# Minibinder design against a Methanobrevibacter DUF11 domain-containing protein

Target, a DUF11 domain-containing protein from uncultured Methanobrevibacter sp.: NRAESLINVPKAADLSINKVVNVSNPNYGDLVKWTLTVRNNGPDAATNVVVTDVLPTGLIFKSSDGNYVNGKWSVGNLNVGQSRNLEIIALVNVTGSIVNTATVTGNEYDYNPNNNKASKTINVPKAADVDFDS

Starting binder: SEEQERAIDREMFYQVAVQFLKAIRLGSPELVRSYLDDAIGVIEESDLTEEEVRRLFEEAVEEVEEEAAQ

Here is the predicted structure of the unmutated complex.
Amino acid sequence: NRAESLINVPKAADLSINKVVNVSNPNYGDLVKWTLTVRNNGPDAATNVVVTDVLPTGLIFKSSDGNYVNGKWSVGNLNVGQSRNLEIIALVNVTGSIVNTATVTGNEYDYNPNNNKASKTINVPKAADVDFDS
Amino acid sequence: SEEQERAIDREMFYQVAVQFLKAIRLGSPELVRSYLDDAIGVIEESDLTEEEVRRLFEEAVEEVEEEAAQ
């Protein structure tokens, strides 16, 4: 949009996303808690902030503590320096490696795209692996 | 903004497509159907073009194949 660039300086917001899980090697049948943290590093306030986090194959959604519907966390507005958290509880229903990825977007230009995606891997052992047999 | 909404739609479709392909590899017809329904829903609720959908699906295929080769 060249015309807007010539006569208007658009607002910018560096949105960062972080993801942690309460256990990296859960057993089949366990509940795991994913915690997402989104932060606006500025320099402008961010609006219509949305985190896209489609639960990976092998995890069954159980609950969340926020507006998380169909793989989208509707964060809303996020002032400079402000953070928001979301907890997602899921049931482990497969063994093996599971990678969960979250990506954040907002209305404002994000000049630092390297921090707007976060992934975390969990490894679900078979029952025999848990007993340290080989 | 329209740009942000399209970016969300592209990311959502891409992530659903990845999980759809993994559900196929896992051999779970229930999960395959569930993610397929999700993917169709994204398409129906968005202005993504046929070209964009195809490109995103090809990218999802590449992602899943790279993970399987590790």

Every structure and effect on binding described here is a computed estimate, presumably reasonable but not measured.

1. The first candidate carried the binder replacements I8→V and S28→N. I8, in helix 1, rested against target V50 and K72, while the loop residue S28 had no stable contact. Following these replacements, the target was predicted to be bound far worse than by the incumbent (the best design so far, here the starting binder). No reliable pose emerged. The shorter valine may have covered target V50 less well, but the replacements were not tested separately.

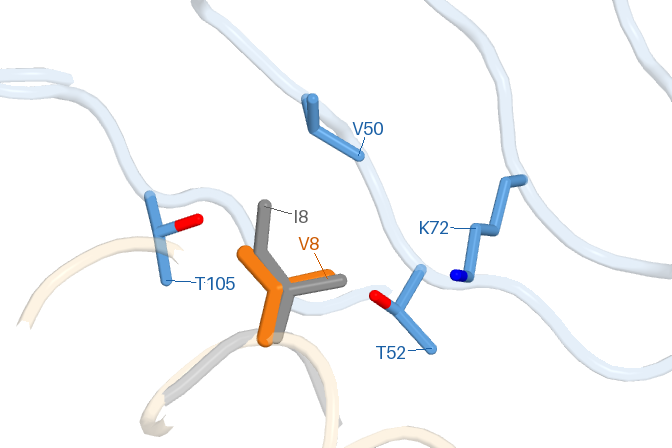
I8→V laid onto the incumbent's pose near target V50, T52, K72 and T105, with the old side chain gray, the new one orange and target residues blue. Dashes in these pictures mark polar contacts in a single prediction; the description keeps to bonds found in a majority of the models.

2. Next came V16→L in helix 1 and D38→Q in helix 2. V16 touched target V54, and D38 had no lasting partner. The variant's predicted affinity stayed about level with the incumbent's, and it was not kept. L16 still met target V54 and Q38 found no partner, so the contacts were essentially unchanged.

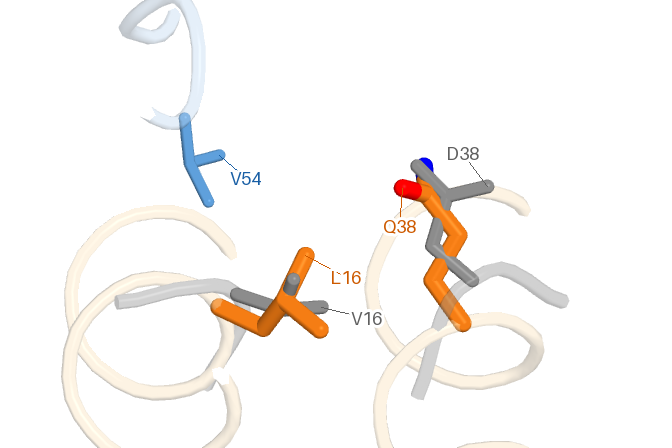
V16→L and D38→Q with target V54.

3. This candidate combined Q4→L and L31→Q. Q4, early in helix 1, hydrogen-bonded to target T105 and the N48 backbone and lay against G106 and N107. L31, in helix 2, only grazed target T57 and G58. Incorporating the pair was predicted to reduce affinity sharply. The binder could not be placed with confidence. Leucine cannot make glutamine's side-chain hydrogen bonds, which offered a plausible explanation.

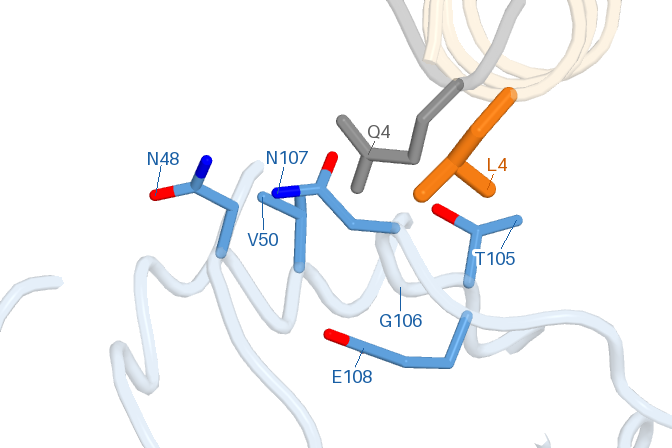
Q4→L laid onto the incumbent's pose near target N48, T105, G106 and N107.

4. S1→V was paired with D9→M. The backbone of the terminal S1 hydrogen-bonded to target N107, and D9, in helix 1, lay just within reach of target K72. These replacements, applied to the incumbent, yielded a much looser binder in the prediction. No dependable pose was found. Removing a negative charge near the target's lysine may have contributed.

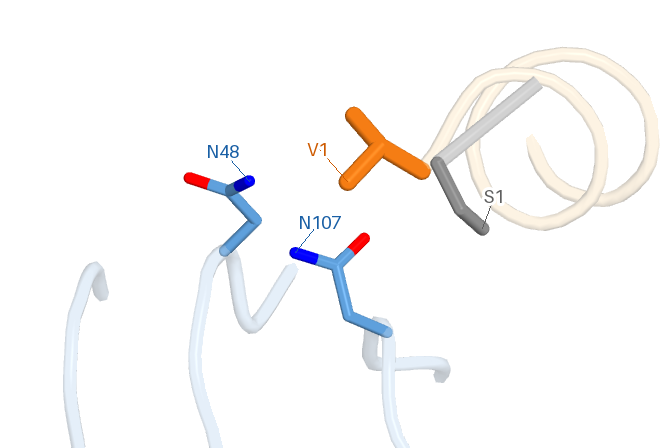
S1→V laid onto the incumbent's pose near target N48 and N107.

5. This candidate carried M12→V and L31→Q. M12, in helix 1, spread across target T52, V54, G71 and K72, while L31 skimmed T57 and G58. Swapping in the pair left a far stronger predicted binder, which became the incumbent. V12 kept to target T52 and K72. Q31 lay against target T57 and I60 and hydrogen-bonded to the G58 and L59 backbone. Binder E30 also reached target I60, Y35 gained a bond to the P56 backbone, and Q4 traded its N48 and T105 bonds for one to the G106 backbone.

An amide able to bond with exposed backbone and a compact side chain against the target strand could both have helped. The result also suggested that Q4→L had been the liability in candidate 3.

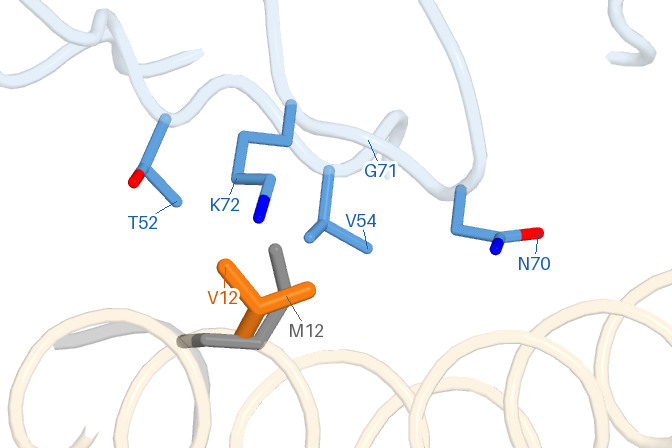
M12→V with target T52, V54, N70, G71 and K72.

6. S1→L was tried with L26→I. S1 made its backbone bond to target N107, and L26, late in helix 1, touched target T57 and V94. Following these replacements, the target was expected to be bound far worse than by the incumbent. I26 kept T57 but lost V94, L1 only brushed N107, and binder Q4 lost its bond to G106. Weakened contacts at both ends of helix 1 were a likely cause.

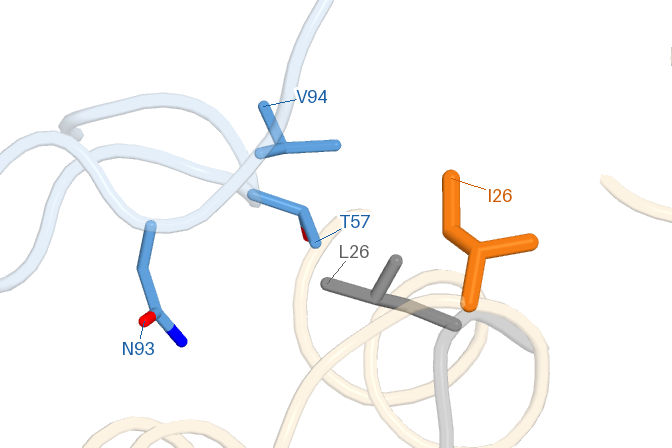
L26→I with target T57, N93 and V94.

7. Q31→R and E45→D both lay in helix 2. Q31 touched target T57 and I60 and bonded to the G58 and L59 backbone, whereas E45 was at the fringe of target V69 and N70. The variant's predicted affinity sank far below the incumbent's. Its placement was uncertain. A long, charged arginine may have fitted poorly where the neutral amide had been.

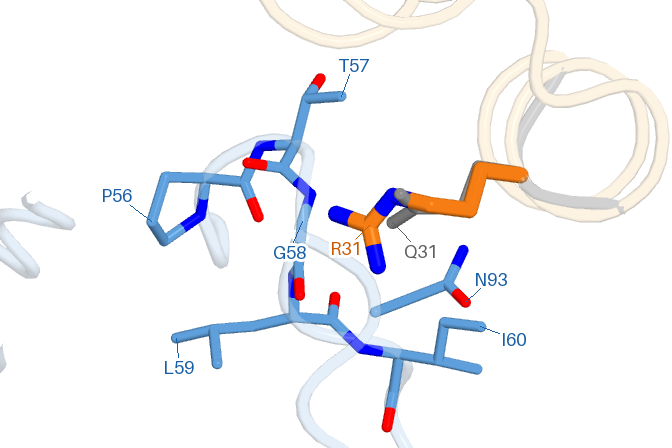
Q31→R laid onto the incumbent's pose near target T57, G58, L59 and I60.

8. The next replacements were S1→A and V42→W. S1 bonded to target N107 through its backbone, and V42, in helix 2, sat against target N70. Incorporating them was predicted to reduce affinity greatly. No trustworthy pose resulted. Alanine retains the backbone groups, so crowding by the bulky tryptophan seemed the likelier cause, though it was not isolated.

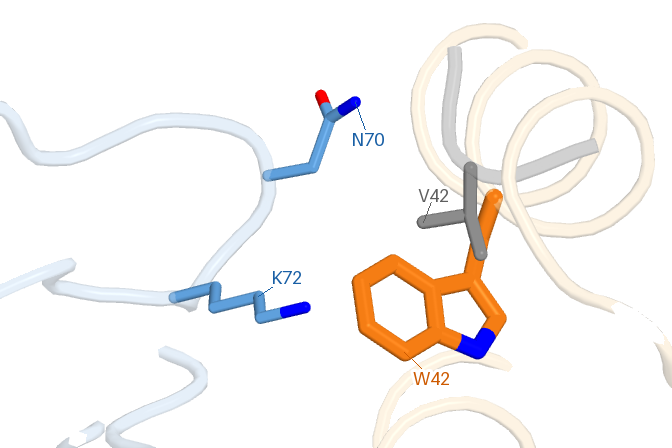
V42→W with target N70 and K72.

9. Q4→M and Q31→E replaced glutamines that bonded to target backbone, Q4 at G106 and Q31 at G58 and L59. The pair, applied to the incumbent, yielded a much looser predicted binder. The model settled on no convincing pose. Neither methionine nor charged glutamate can donate a side-chain hydrogen bond to a backbone carbonyl, so either could have been responsible.

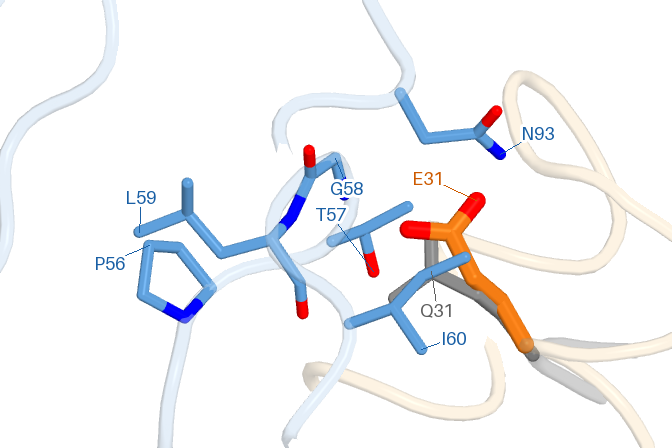
Q31→E laid onto the incumbent's pose near target T57, G58, L59 and I60.

10. D9→N and K22→E altered charges on helix 1. In the incumbent, D9 formed a salt bridge with target K72, and K22 lay along target T57. Swapping them in left a far weaker binder by prediction. No reliable pose was obtained. Neutral asparagine cannot form the salt bridge, a plausible cost, although the charge reversal at position 22 may also have mattered.

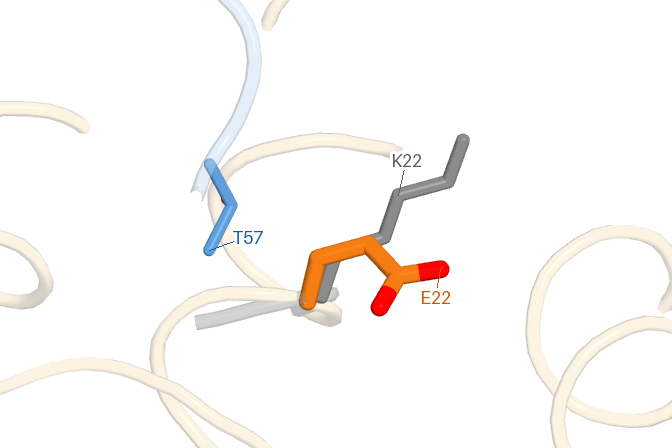
K22→E with target T57.

11. V16→L and D38→Q were tried again, this time on the design containing V12 and Q31. V16 touched target V54, and D38 now touched target N70. Following the replacements, the target was predicted to be bound better than by the incumbent, and the candidate took its place. L16 and Q38 kept the same partners, while binder V42 lost N70, so the contacts did not explain the gain. Leucine and glutamine generally favor helices more than valine and aspartate do, but the same pair had been neutral in candidate 2. Any benefit apparently depended on the surrounding design.

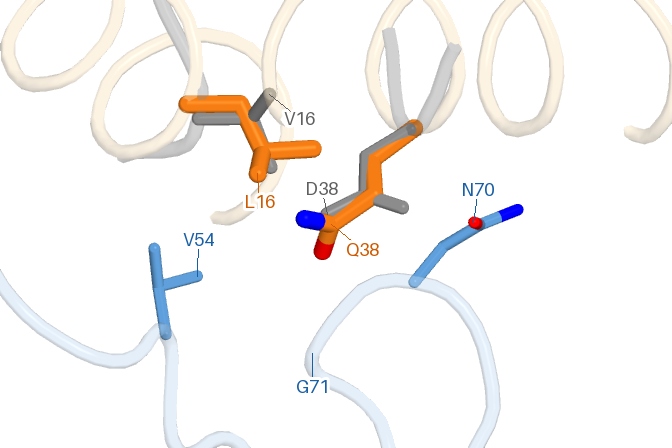
V16→L and D38→Q with target V54, N70 and G71.

12. This candidate carried V12→L and G41→S. V12 rested on target T52 and K72, and G41, in helix 2, was marginally in contact with target N70. The variant's computed affinity sank far below the incumbent's. S41 stayed peripheral. L12 additionally reached target G71, as methionine had, but the salt bridge from binder D9 to K72 and the contact from E30 to I60 disappeared. A larger side chain at position 12 may have disturbed the fit around target K72.

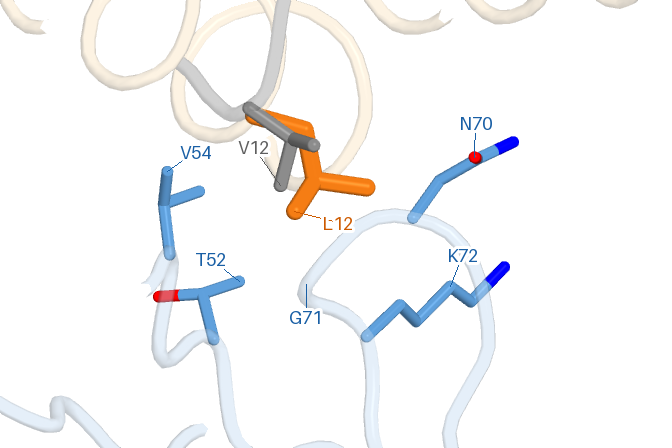
V12→L with target T52, V54, G71 and K72.

13. L16→Y came with Y35→I. L16 touched target V54, while Y35, in helix 2, lay against target T57 and hydrogen-bonded to the backbone of L55, P56 and T57. Incorporating both was expected to reduce affinity steeply. I35 made none of those bonds and hardly reached T57. Y16 kept V54, bonded to the G71 backbone and touched N70, which binder Q38 lost. The new contacts presumably could not make up for removing the hydroxyl and ring of Y35.

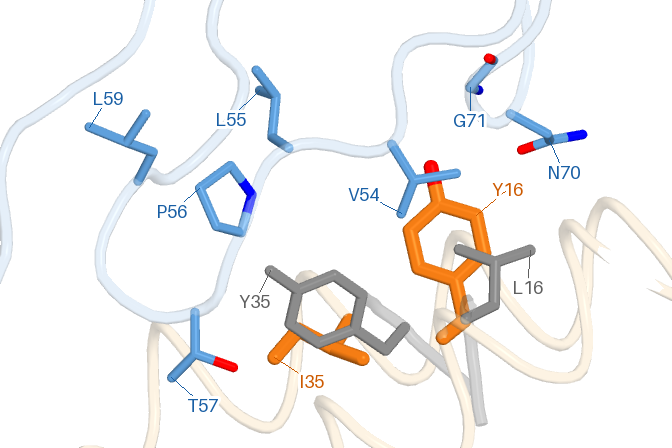
Y35→I and L16→Y with target V54, L55, P56, T57, N70 and G71.

14. E5→I was combined with E30→D. E5, in helix 1, grazed target N48, and E30, in helix 2, leaned on target I60. The pair, applied to the incumbent, yielded a looser predicted binder. Neither new residue held a stable contact. Aspartate kept the charge but, being a carbon shorter, probably could not reach I60.

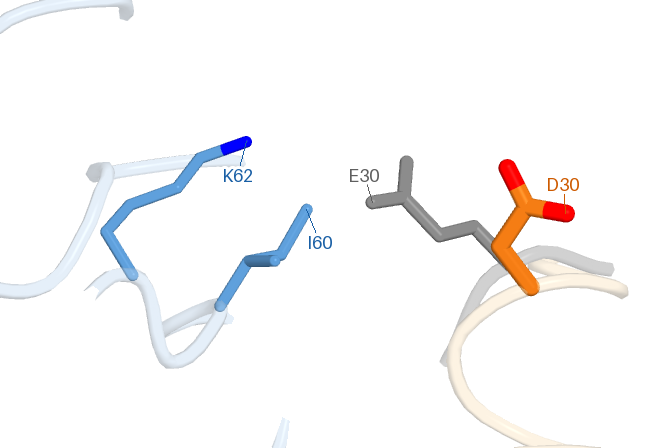
E30→D with target I60 and K62.

15. V12→Q and Q19→V both lay in helix 1. V12 touched target T52 and K72, while Q19 rested on target P56 and hydrogen-bonded to T57 through both side chain and backbone. Swapping them in left a much weaker predicted binder. The pose shifted. V19 touched V54 and P56 but kept only its own backbone's bond to T57, and binder L26 lost T57. Q12 kept K72 and bonded to the N70 backbone but left T52. Exchanging the polar and nonpolar side chains probably suited neither site.

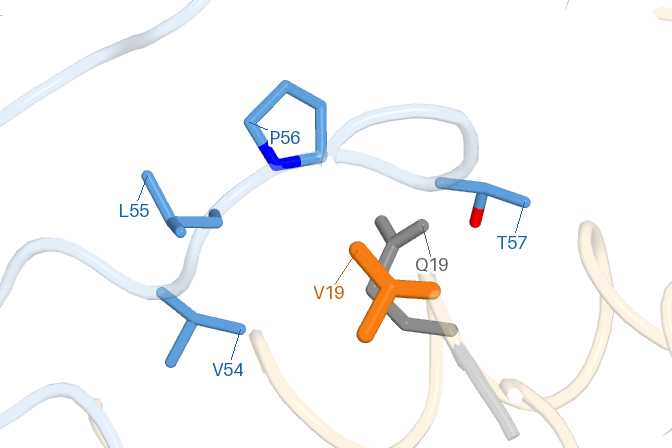
Q19→V with target V54, L55, P56 and T57.

16. This candidate paired S1→H with L16→M. S1 had its backbone bond to target N107, and L16 lay against target V54. Following the replacements, the target was predicted to be bound about as well as by the incumbent, which was retained. H1 only skirted N48 and N107, while M16 kept V54 and reached N70. Either the terminal bond mattered little or methionine's extra reach offset its loss.

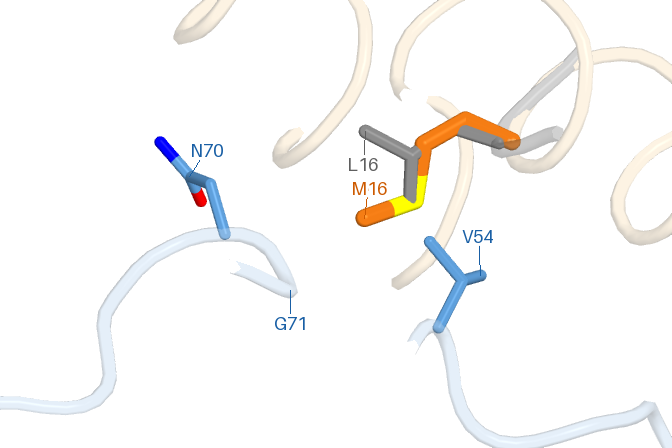
L16→M with target V54, N70 and G71.

17. S28→Y and Q31→F introduced aromatic rings. S28 brushed target N93, and Q31 touched target T57 and I60 and bonded to the G58 and L59 backbone. The variant's predicted affinity stayed roughly level with the incumbent's, and it was not adopted. Y28 met target V94, and F31 covered T57 and G58 without hydrogen bonds. Elsewhere, binder E11 engaged target T52 and T103, Q4 switched from G106 to N48, D9 lost its salt bridge and L26 lost T57. The new contacts may have balanced the losses, so the Q31 bonds did not appear indispensable.

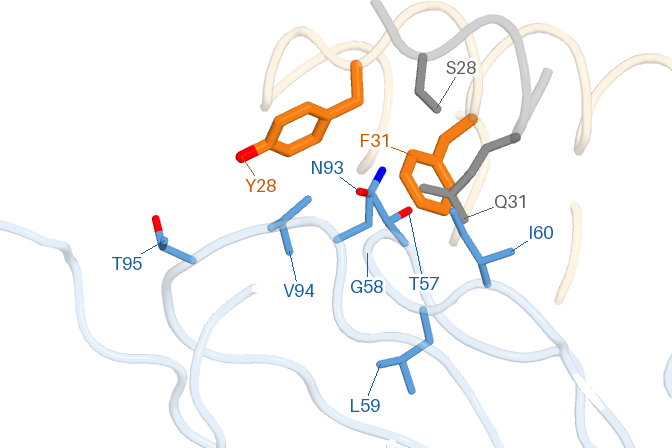
Q31→F and S28→Y with target T57, G58, L59, I60 and V94.

18. A23→R was tried with Y35→M. A23, in helix 1, sat at the edge of target T57, and Y35 bonded to the target backbone from L55 to T57. Incorporating the pair was predicted to reduce affinity heavily. No credible pose was found. As in candidate 13, losing the tyrosine's hydrogen bonds was a likely cause, though arginine may also have crowded T57.

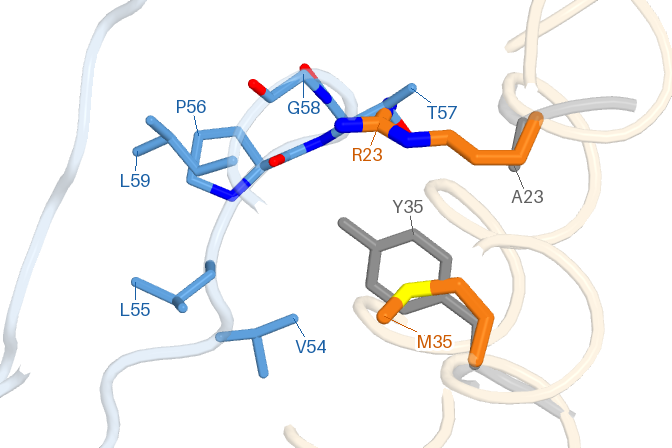
Y35→M and A23→R laid onto the incumbent's pose near target L55, P56, T57 and G58.

19. This candidate carried S28→F and Q31→N. S28 lay just beside target N93, and Q31 engaged the target from T57 to I60. These replacements, applied to the incumbent, yielded a looser binder in the prediction. N31 preserved the glutamine's contacts and bonds, and F28 touched target T57, G58 and V94, but binder L26 lost T57. A ring at position 28 may have competed with L26, as in candidate 17, though the contacts did not clearly explain the decline.

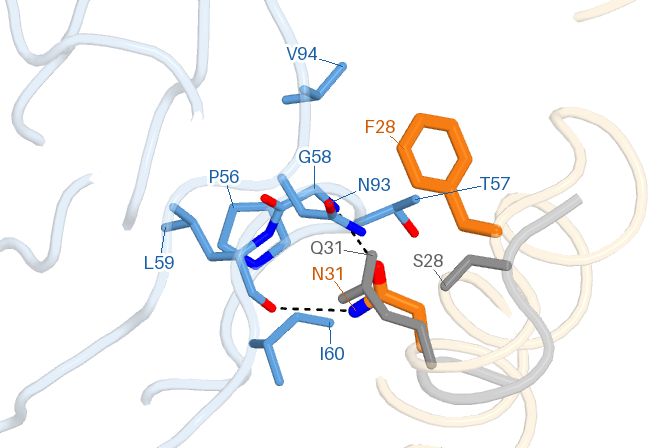
Q31→N and S28→F with target T57, G58, L59, I60 and V94.

The best design was candidate 11, which carried M12→V, V16→L, L31→Q and D38→Q and was predicted to bind far better than the starting binder, with a confidently modelled interface.

Final binder: SEEQERAIDREVFYQLAVQFLKAIRLGSPEQVRSYLDQAIGVIEESDLTEEEVRRLFEEAVEEVEEEAAQ

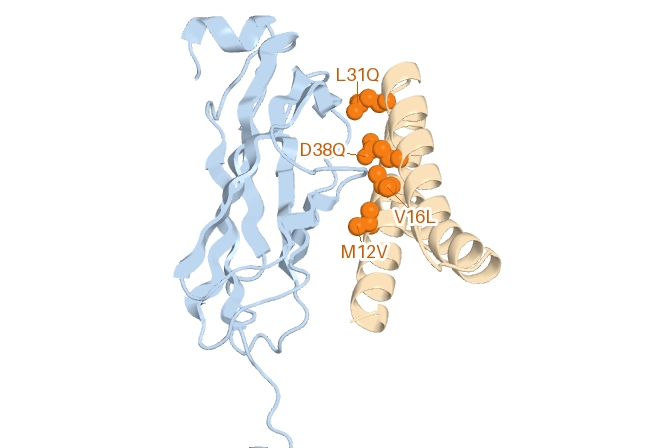
The final complex, with the target pale blue, the binder pale orange and the side chains that differ from the start as orange spheres.

Because replacements came in pairs, preferences at single positions remained inferences. The predictions favored hydrogen bonding to the target's L55 to L59 stretch, supplied by binder Q19, Y35 and Q31. A neutral amide suited position 31, although phenylalanine was tolerated alongside Y28. Binder K22, L26 and E30 surrounded these bonds, contacting target T57, V94 and I60.

Along helix 1, the predictions favored nonpolar side chains of the right size: I8 against target V50, a compact V12 against T52 and K72, and leucine or methionine at position 16 against V54, which Q15 also touched. They also favored a polar Q4 near target G106 and an acidic D9 near K72, while Q38 on helix 2 met target N70.

By the same predictions, the changes to avoid were removing the hydrogen-bonding side chains at binder positions 4, 19 and 35, placing a charge at 31, enlarging 12 or 42, and shortening 8 or 30. Adding contacts at one site did not by itself improve predicted binding when established ones were lost elsewhere.